Q: The target is a DUF7793 domain-containing protein from Brumimicrobium.

Target sequence: MKVIVKKSLGYADVTIYDNDIFHTHVLSAKPLTLEQAKEITNFRMTNMKGRKALMLSTGEDRYIIPTQEALDYIQSTNRAATVKGDAFVIKSLSQRLFIKTVNNLRKMQTPVSFFASNQKAIDWLLRIKS

Starting minibinder: MKKKKKLMKMIKKEIKKIVNRLVDKEFEKIENGDGDDSDFDLDGFDLEEAREEAKKELREYKIKQLLRKLN

Modelled complex:
């Protein structure tokens, strides 16, 4: 897959690929804030021009749950209308156990799945693209 | 003051029980091969350490969320 556009936000790097994958790579060790979630969404909506995104989420070491305000925003009906699914790459077994037991992910209005590798996450996203 | 501190201790104890049950349930799914965890390589993991780390992190998260609701 080929990069169409890429932007460094400091707390995260965001990349749009030619297969509609929107990759957010989180660099910050702090919970994503509402303002940051809006910045990522604005970038995505501006550059994807109405196409629905296949969301790929990765991080450096640990998955850090966003602030509650950011979670409310990403779980909204308005966001769900612009997203086909969310794939999270989580390599740590303890982190996977933690995230699967956190009640917040049950509130996502999109298909959500978890993977230990980027490639398996991408494969899953492309299967739901249609 | 003492009643509020005692109540918080009781709440934290109940959170610990709930967290232990939830994490153990998810861990059993992983050990049994159930669910979507097939892409984790379990060889070389200290499974007990991973389970205990998840419990600690979930307890801290649940307590933090409760304290935010009390403000």
């Amino acid at each position: 897959m080929k990069v169409i556009v890429k932007k460094s936000l400091g707390y995260a790097d965001v990349t749009i690929y030619d297969n509609d994958i929107f990759h957010t790579h989180v660099l910050s060790a702090k919970p994503l804030t509402l303002e940051q979630a809006k910045e990522i969404t604005n970038f995505r909506m501006t550059n994807m021009k109405g196409r629905k995104a296949l969301m790929l989420s990765t991080g450096e070491d640990r998955y850090i749950i966003p602030t509650q305000e950011a979670l409310d925003y990403i779980q909204s009906t308005n966001r769900a209308a612009t997203v086909k699914g969310d794939a999270f790459v989580i390599k740590s077994l303890s982190q996977r156990l933690f995230i699967k037991t956190v009640n917040n992910l049950r509130k996502m209005q999109t298909p959500v799945s978890f993977f230990a590798s980027n490639q398996k996450a991408i494969d899953w996203l492309l299967r739901i693209k249609s | 003051m003492k009643k509020k501190k005692k109540l918080m201790k009781m709440i934290k104890k109940e959170i610990k029980k709930i967290v232990n049950r939830l994490v153990d349930k998810e861990f059993e799914k992983i050990e049994n091969g159930d669910g979507d965890d097939s892409d984790f390589d379990l060889d070389g993991f200290d499974l007990e350490e991973a389970r205990e780390e998840a419990k600690k992190e979930l307890r801290e998260y649940k307590i933090k969320q409760l304290l935010r609701k009390l403000n």

A: Every structure and binding outcome here is computed, not measured in an assay.

Q: The first step is L42Y/A54Q. The binder's loop residue Leu42 packs on target Leu93, and its helix 2 residue Ala54 on target Ser94, Leu97 and Phe98. How does this change affinity?

A: It probably lowers it. No reliable pose emerges; either larger side chain might crowd the target's helix.

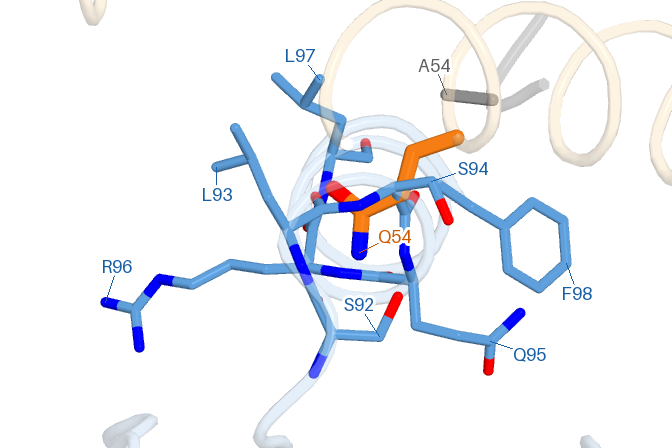
A54Q overlaid on the earlier pose near Ser94, Leu97 and Phe98, with the old side chain gray, the new orange and target residues blue. These views use one predicted model apiece and draw its polar contacts as dashes; the discussion ignores those that don't recur across predictions.

Q: E26H/A54S/L58I also changes Glu26 in helix 1, which grazes target Leu97, Lys100 and Thr101, and Leu58 in helix 2, which contacts target Phe98 and Thr101. How does it compare with the parent, the best design so far?

A: Predicted binding is weaker and the pose uncertain. The three effects cannot be separated.

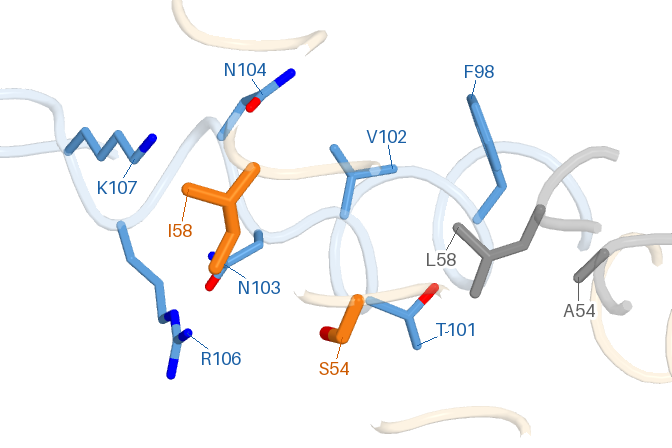
A54S/L58I overlaid on the earlier pose near target Phe98 and Thr101.

Q: In D37P/L42E/E57L, loop residue Asp37 has no steady partner, Leu42 touches target Leu93, and Glu57 engages target Arg62, Gln95 and Phe98. Improvement or regression?

A: Neither in the prediction, so the parent stays. Binder Leu57 keeps only Phe98, while Glu42 hydrogen-bonds to Leu93's backbone. One loop salt bridge replaces another, so gains may offset losses.

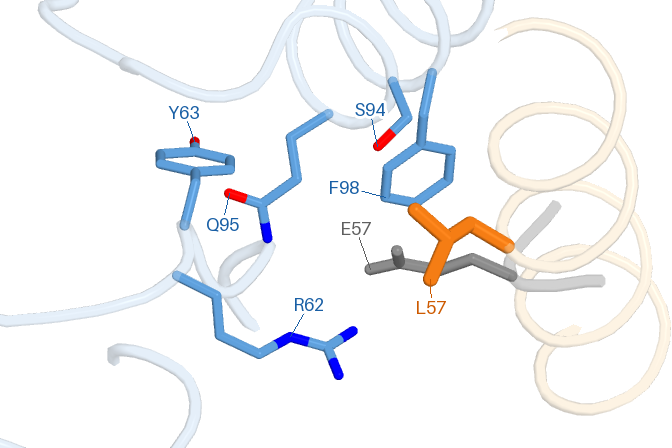
E57L beside target Arg62, Gln95 and Phe98.

Q: Y61A removes a helix 2 ring lying against target Ile65, Phe98 and Val102. Is stronger binding predicted?

A: No, it appears weaker, without a dependable pose. A methyl group presumably leaves that hydrophobic patch uncovered.

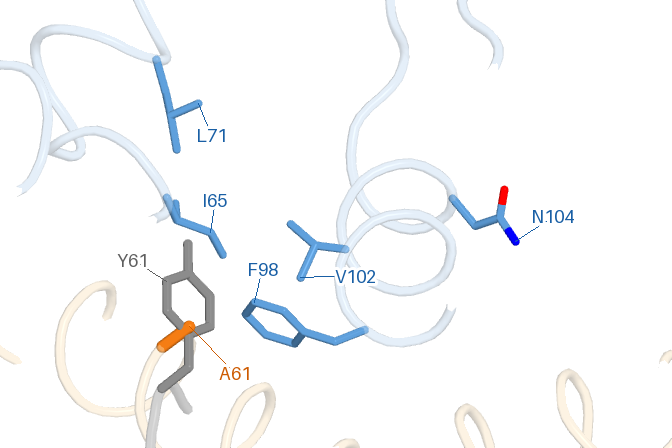
Y61A near target Ile65, Phe98 and Val102.

Q: In helix 2, Arg51 brushes target Leu97 and Glu53 rests on target Ser94. What does R51H/E53Y do to affinity?

A: It probably falls. With the pose unresolved, the cause is unclear.

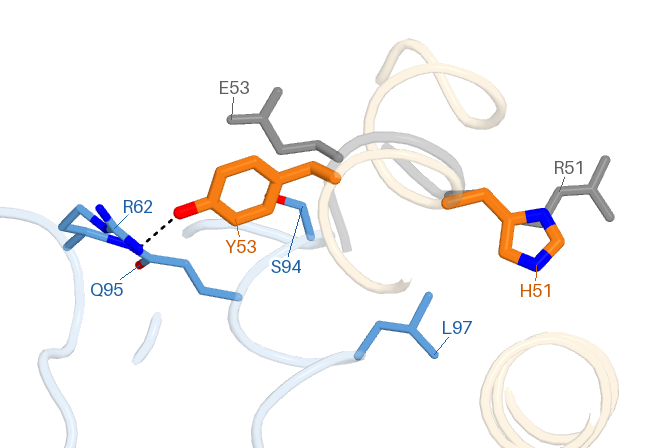
R51H/E53Y near target Ser94 and Leu97.

Q: I30A trims a helix 1 residue that only skims target Leu93 and Leu97. How does it compare?

A: It is predicted to match the parent, though its pose is doubtful, and it is not kept. Ile30 may contribute little here.

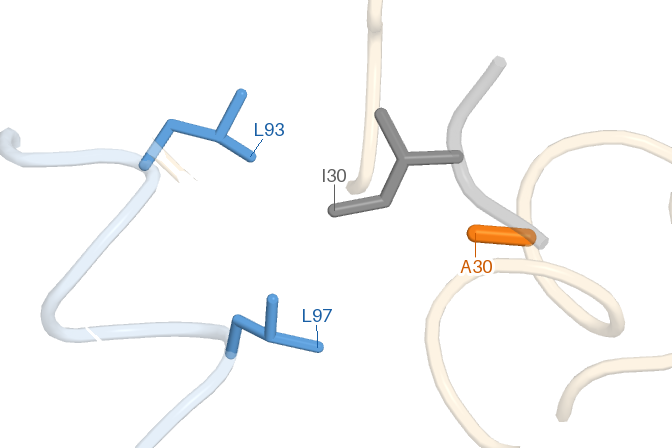
I30A near target Leu93 and Leu97.

Q: D37S/D39I/Y61H changes unengaged Asp37, the ring on target Phe98, and loop residue Asp39, which touches target Phe115 and Lys120. Gain or loss?

A: A predicted loss, with no trustworthy pose. Histidine may be too polar for that patch, but the loop edits could also be responsible.

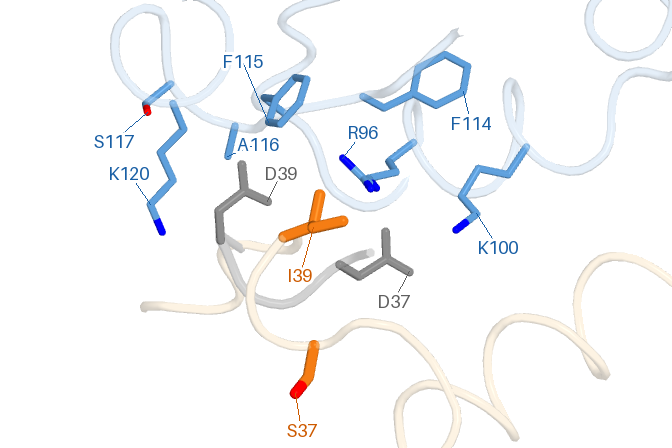
D37S/D39I overlaid on the earlier pose near target Phe115 and Lys120.

Q: Y61R puts arginine where tyrosine meets target Ile65, Phe98 and Val102. Should it bind more strongly?

A: No, binding looks weaker and the placement uncertain. A charge probably suits these nonpolar neighbors poorly.

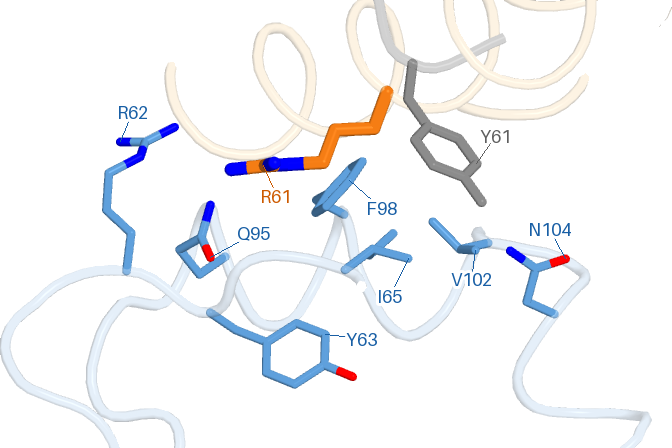
Y61R overlaid on the earlier pose near target Ile65, Phe98 and Val102.

Q: How does L58R, replacing the leucine on target Phe98 and Thr101, affect affinity?

A: It likely lowers it. No pose is convincing, but burying a charge there would plausibly be costly.

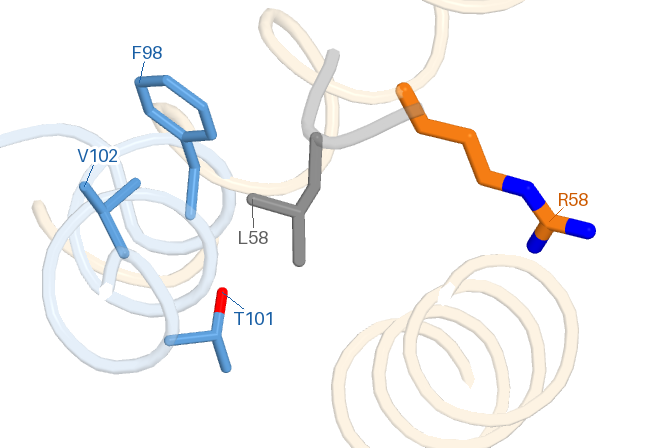
L58R overlaid on the earlier pose near target Phe98 and Thr101.

Q: D37T/D39T replaces unengaged Asp37, and Asp39 beside target Phe115 and Lys120. How does it fare?

A: Predicted binding weakens, and the pose is unsettled. Losing two negative charges near the target's basic residues might matter.

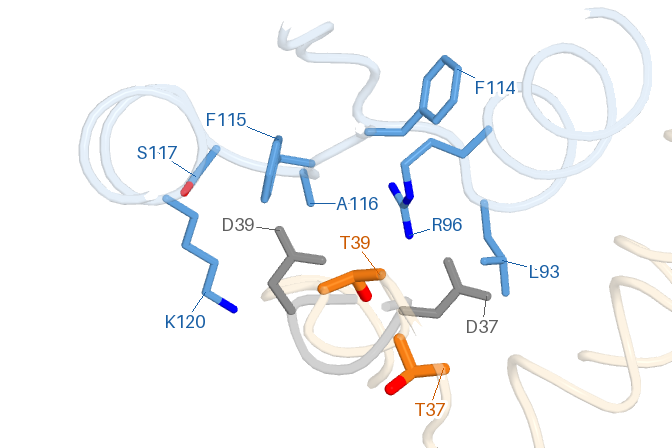
D37T/D39T near target Arg96, Phe115 and Lys120.

Q: K2S/Y61F changes a contact-free lysine and removes the hydroxyl from the ring on target Ile65, Phe98 and Val102. Improvement or regression?

A: A large predicted improvement, and the new parent. Binder Phe61 keeps those partners, adds Leu71 and Gln68, and makes a backbone hydrogen bond with Gln68. A wholly nonpolar ring probably fits better, although K2S, still without contacts, is not tested separately.

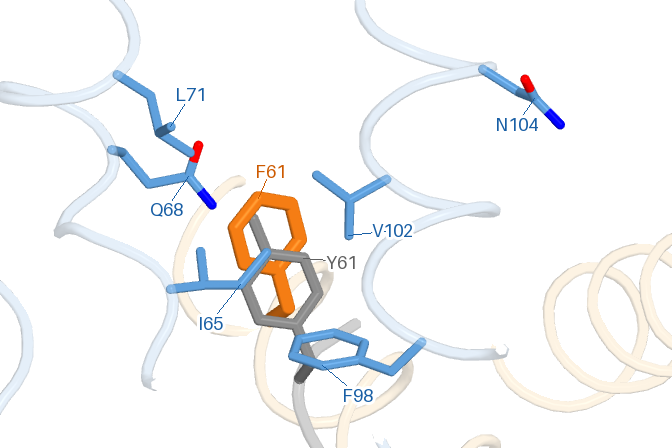
Y61F among target Ile65, Gln68, Leu71, Phe98 and Val102.

Q: Binder Asp36 now grazes target Ser113 and Phe114, and Asp39 the area around target Arg96 and Phe115. Is D36F/D39N predicted to bind more strongly?

A: No, far more weakly. Binder Phe36 reaches Leu93, Arg96, Leu97 and Lys100, and Asn39 hydrogen-bonds to Ser113, but helix 1 loses contacts with target Lys100, Asn104 and Leu105. The rearranged loop may displace it.

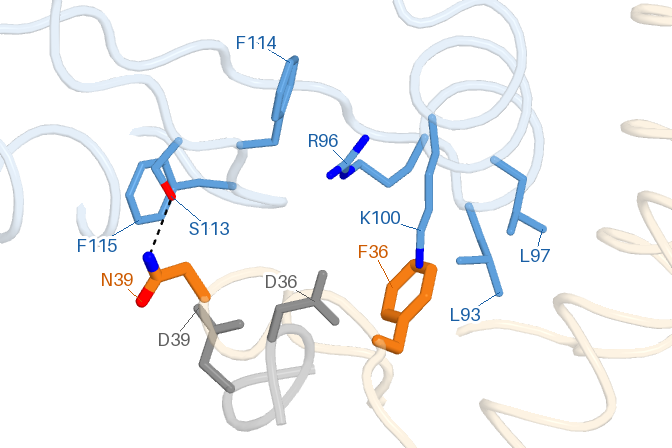
D36F/D39N near target Arg96, Lys100 and Ser113, with the old binder overlaid on the new pose.

Q: Val23 in helix 1 hardly reaches target Leu97 and Thr101. How does V23I change affinity?

A: It probably raises it, and becomes the parent. Isoleucine packs against both, its extra carbon apparently closing a gap, despite a few contacts lost elsewhere.

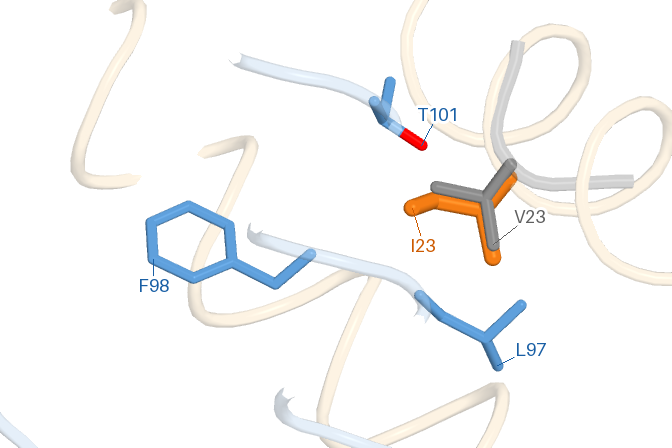
V23I beside target Leu97 and Thr101.

Q: Binder Ile30 now touches target Leu97, loop residue Phe40 touches target Lys91, Leu93 and Arg96, and binder Gln65 touches target Gln68. How does I30A/F40M/Q65M compare?

A: Modelled binding is much weaker. Binder Ala30 loses contact, Met40 shifts toward Leu97 and Lys100, and Met65 scarcely engages. Binder Asp37 trades its salt bridges with Arg96 and Lys100 for one with Arg127, suggesting a dislodged loop.

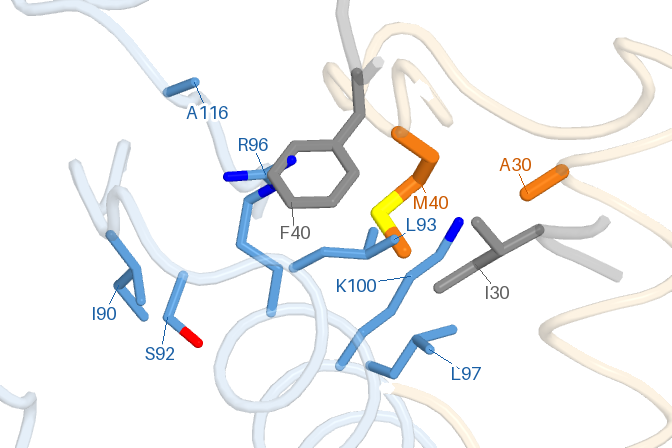
I30A/F40M near target Leu93, Arg96 and Leu97.

Q: D37Y replaces the aspartate bridging to target Arg96 and Lys100. Better or worse?

A: Worse, by prediction. Tyrosine lies on Leu93, Arg96 and Leu97, but both bridges go, as do binder Glu26's bonds to target Lys100 and Asn104. Here the packing seemingly fails to compensate.

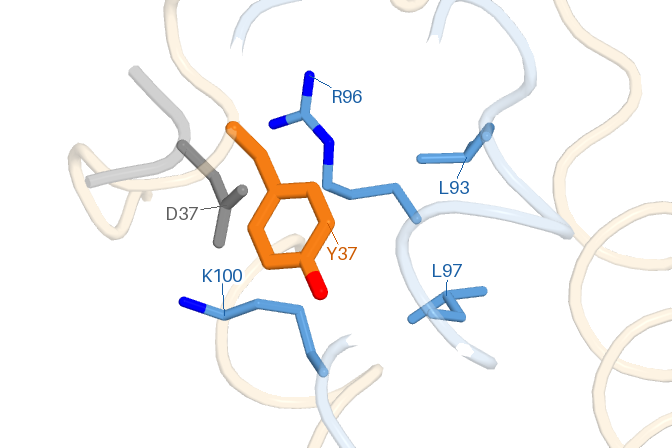
D37Y near target Leu93, Arg96, Leu97 and Lys100.

Q: Binder Asp36 pairs with target Lys100, binder Gln65 touches target Gln68, and binder Arg68 contacts target Gln68, Glu69 and Asp72. Is D36E/Q65E/R68Y predicted to bind more strongly?

A: Yes, it appears stronger and becomes the parent. Binder Glu36 keeps Lys100 and hydrogen-bonds to Ser113, Glu65 adds a salt bridge with Arg106, and Tyr68 swaps the Asp72 salt bridge for a hydrogen bond. The added polar pairings may help, but credit cannot be divided.

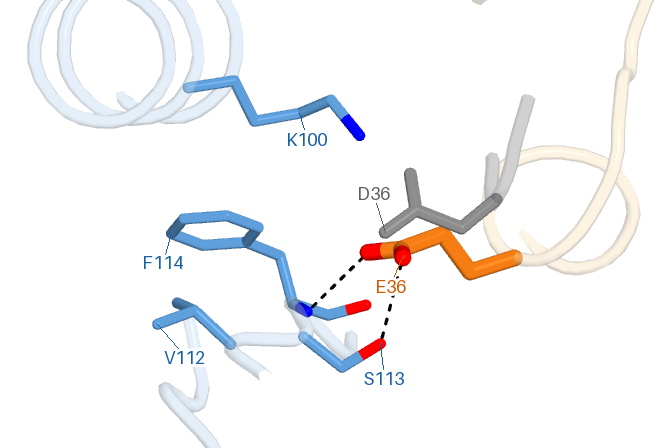
D36E beside target Lys100 and Ser113.

Q: Binder Asp37 still bridges to target Arg96 and Lys100, and Glu57 engages target Arg62, Gln95 and Phe98. What does D37Y/E57S do to affinity?

A: It probably raises it, and is carried forward. Binder Tyr37 covers Leu93, Arg96 and Leu97, Ser57 keeps only Phe98, and Asp39 takes over the Arg96 salt bridge. Since D37Y alone fared worse earlier, the difference could come from E57S, the changed parent or both.

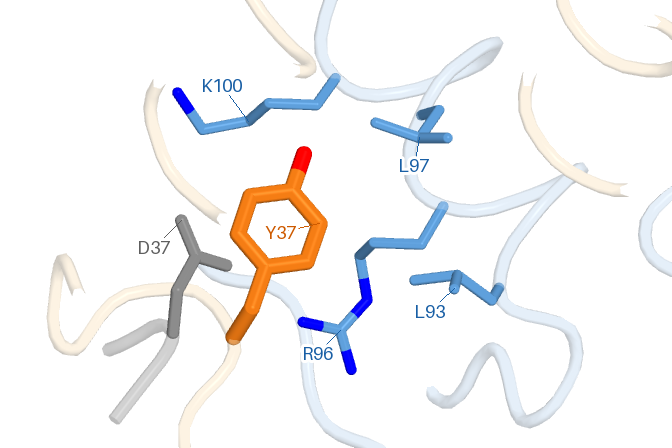
D37Y against target Leu93, Arg96 and Leu97.

Q: E31I/K64D changes contact-free Glu31, and Lys64, which brushes target Gln68. How does it compare?

A: Predicted binding is about equal, so the parent stays. Binder Ile31 finds no steady partner, and Asp64's hydrogen bond to Gln68 apparently adds little.

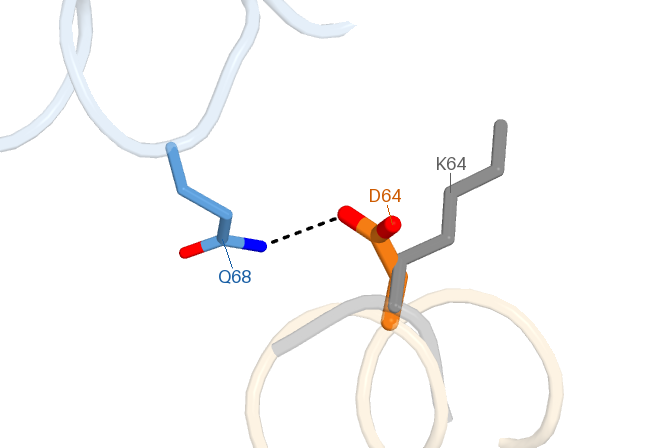
K64D beside target Gln68.

Q: E53H/L58Y replaces the glutamate on target Ser94 and the leucine on target Phe98 and Thr101. Improvement or regression?

A: A large predicted regression, with no credible pose. Tyrosine may be too bulky there, though histidine could share the blame.

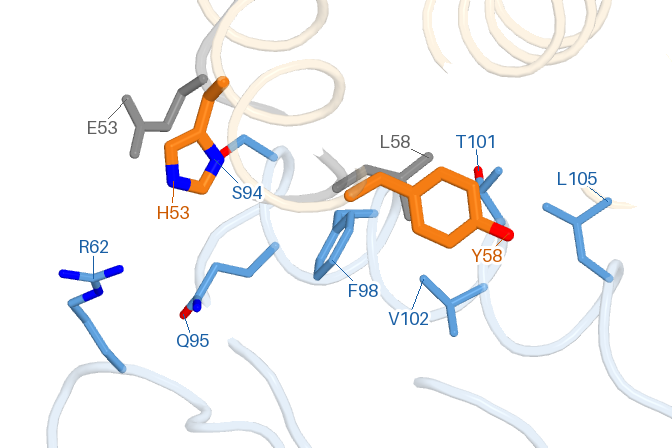
E53H/L58Y near target Ser94, Phe98 and Thr101.

Q: Which design is best overall?

A: The one carrying K2S/V23I/D36E/D37Y/E57S/Y61F/Q65E/R68Y. It is predicted to bind far better than the start, with a confidently modelled interface.

Final sequence: MSKKKKLMKMIKKEIKKIVNRLIDKEFEKIENGDGEYSDFDLDGFDLEEAREEAKKSLREFKIKELLYKLN

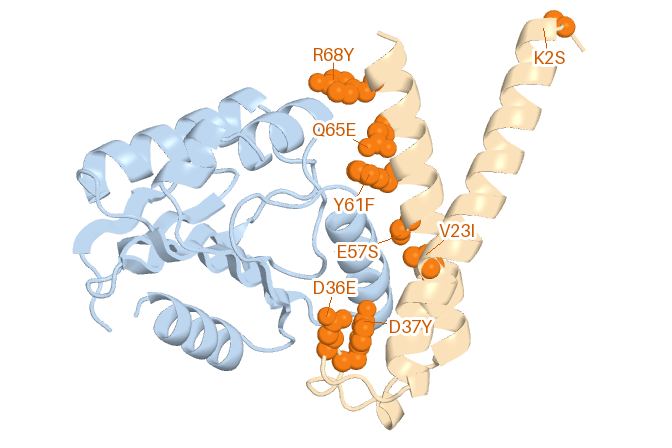
The final complex, with the target pale blue, the binder pale orange and changed side chains as orange spheres.

Q: What does this target want from a binder?

A: The predictions favor nonpolar coverage of the target helix bearing Leu93, Leu97, Phe98 and Thr101. The binder supplies Ile23, Phe27 and Ile30 from helix 1, Phe40, Leu42 and Phe45 from the loop, and small Ala54 and Leu58 from helix 2. Binder Phe61 fits against target Ile65, Leu71, Phe98 and Val102.

Around that core, they favor acidic binder residues at 36, 39 and 65, facing target Lys100, Arg96 and Arg106, with binder Tyr68 bonding to target Asp72. Tyrosine at binder position 37 depends on context.

They disfavor alanine at binder position 61 and arginine at 58 or 61. Less certainly, since those edits came in groups, they argue against larger residues at 54, rings at 53 or 58, and removing Phe40 or the acids at 36 and 39.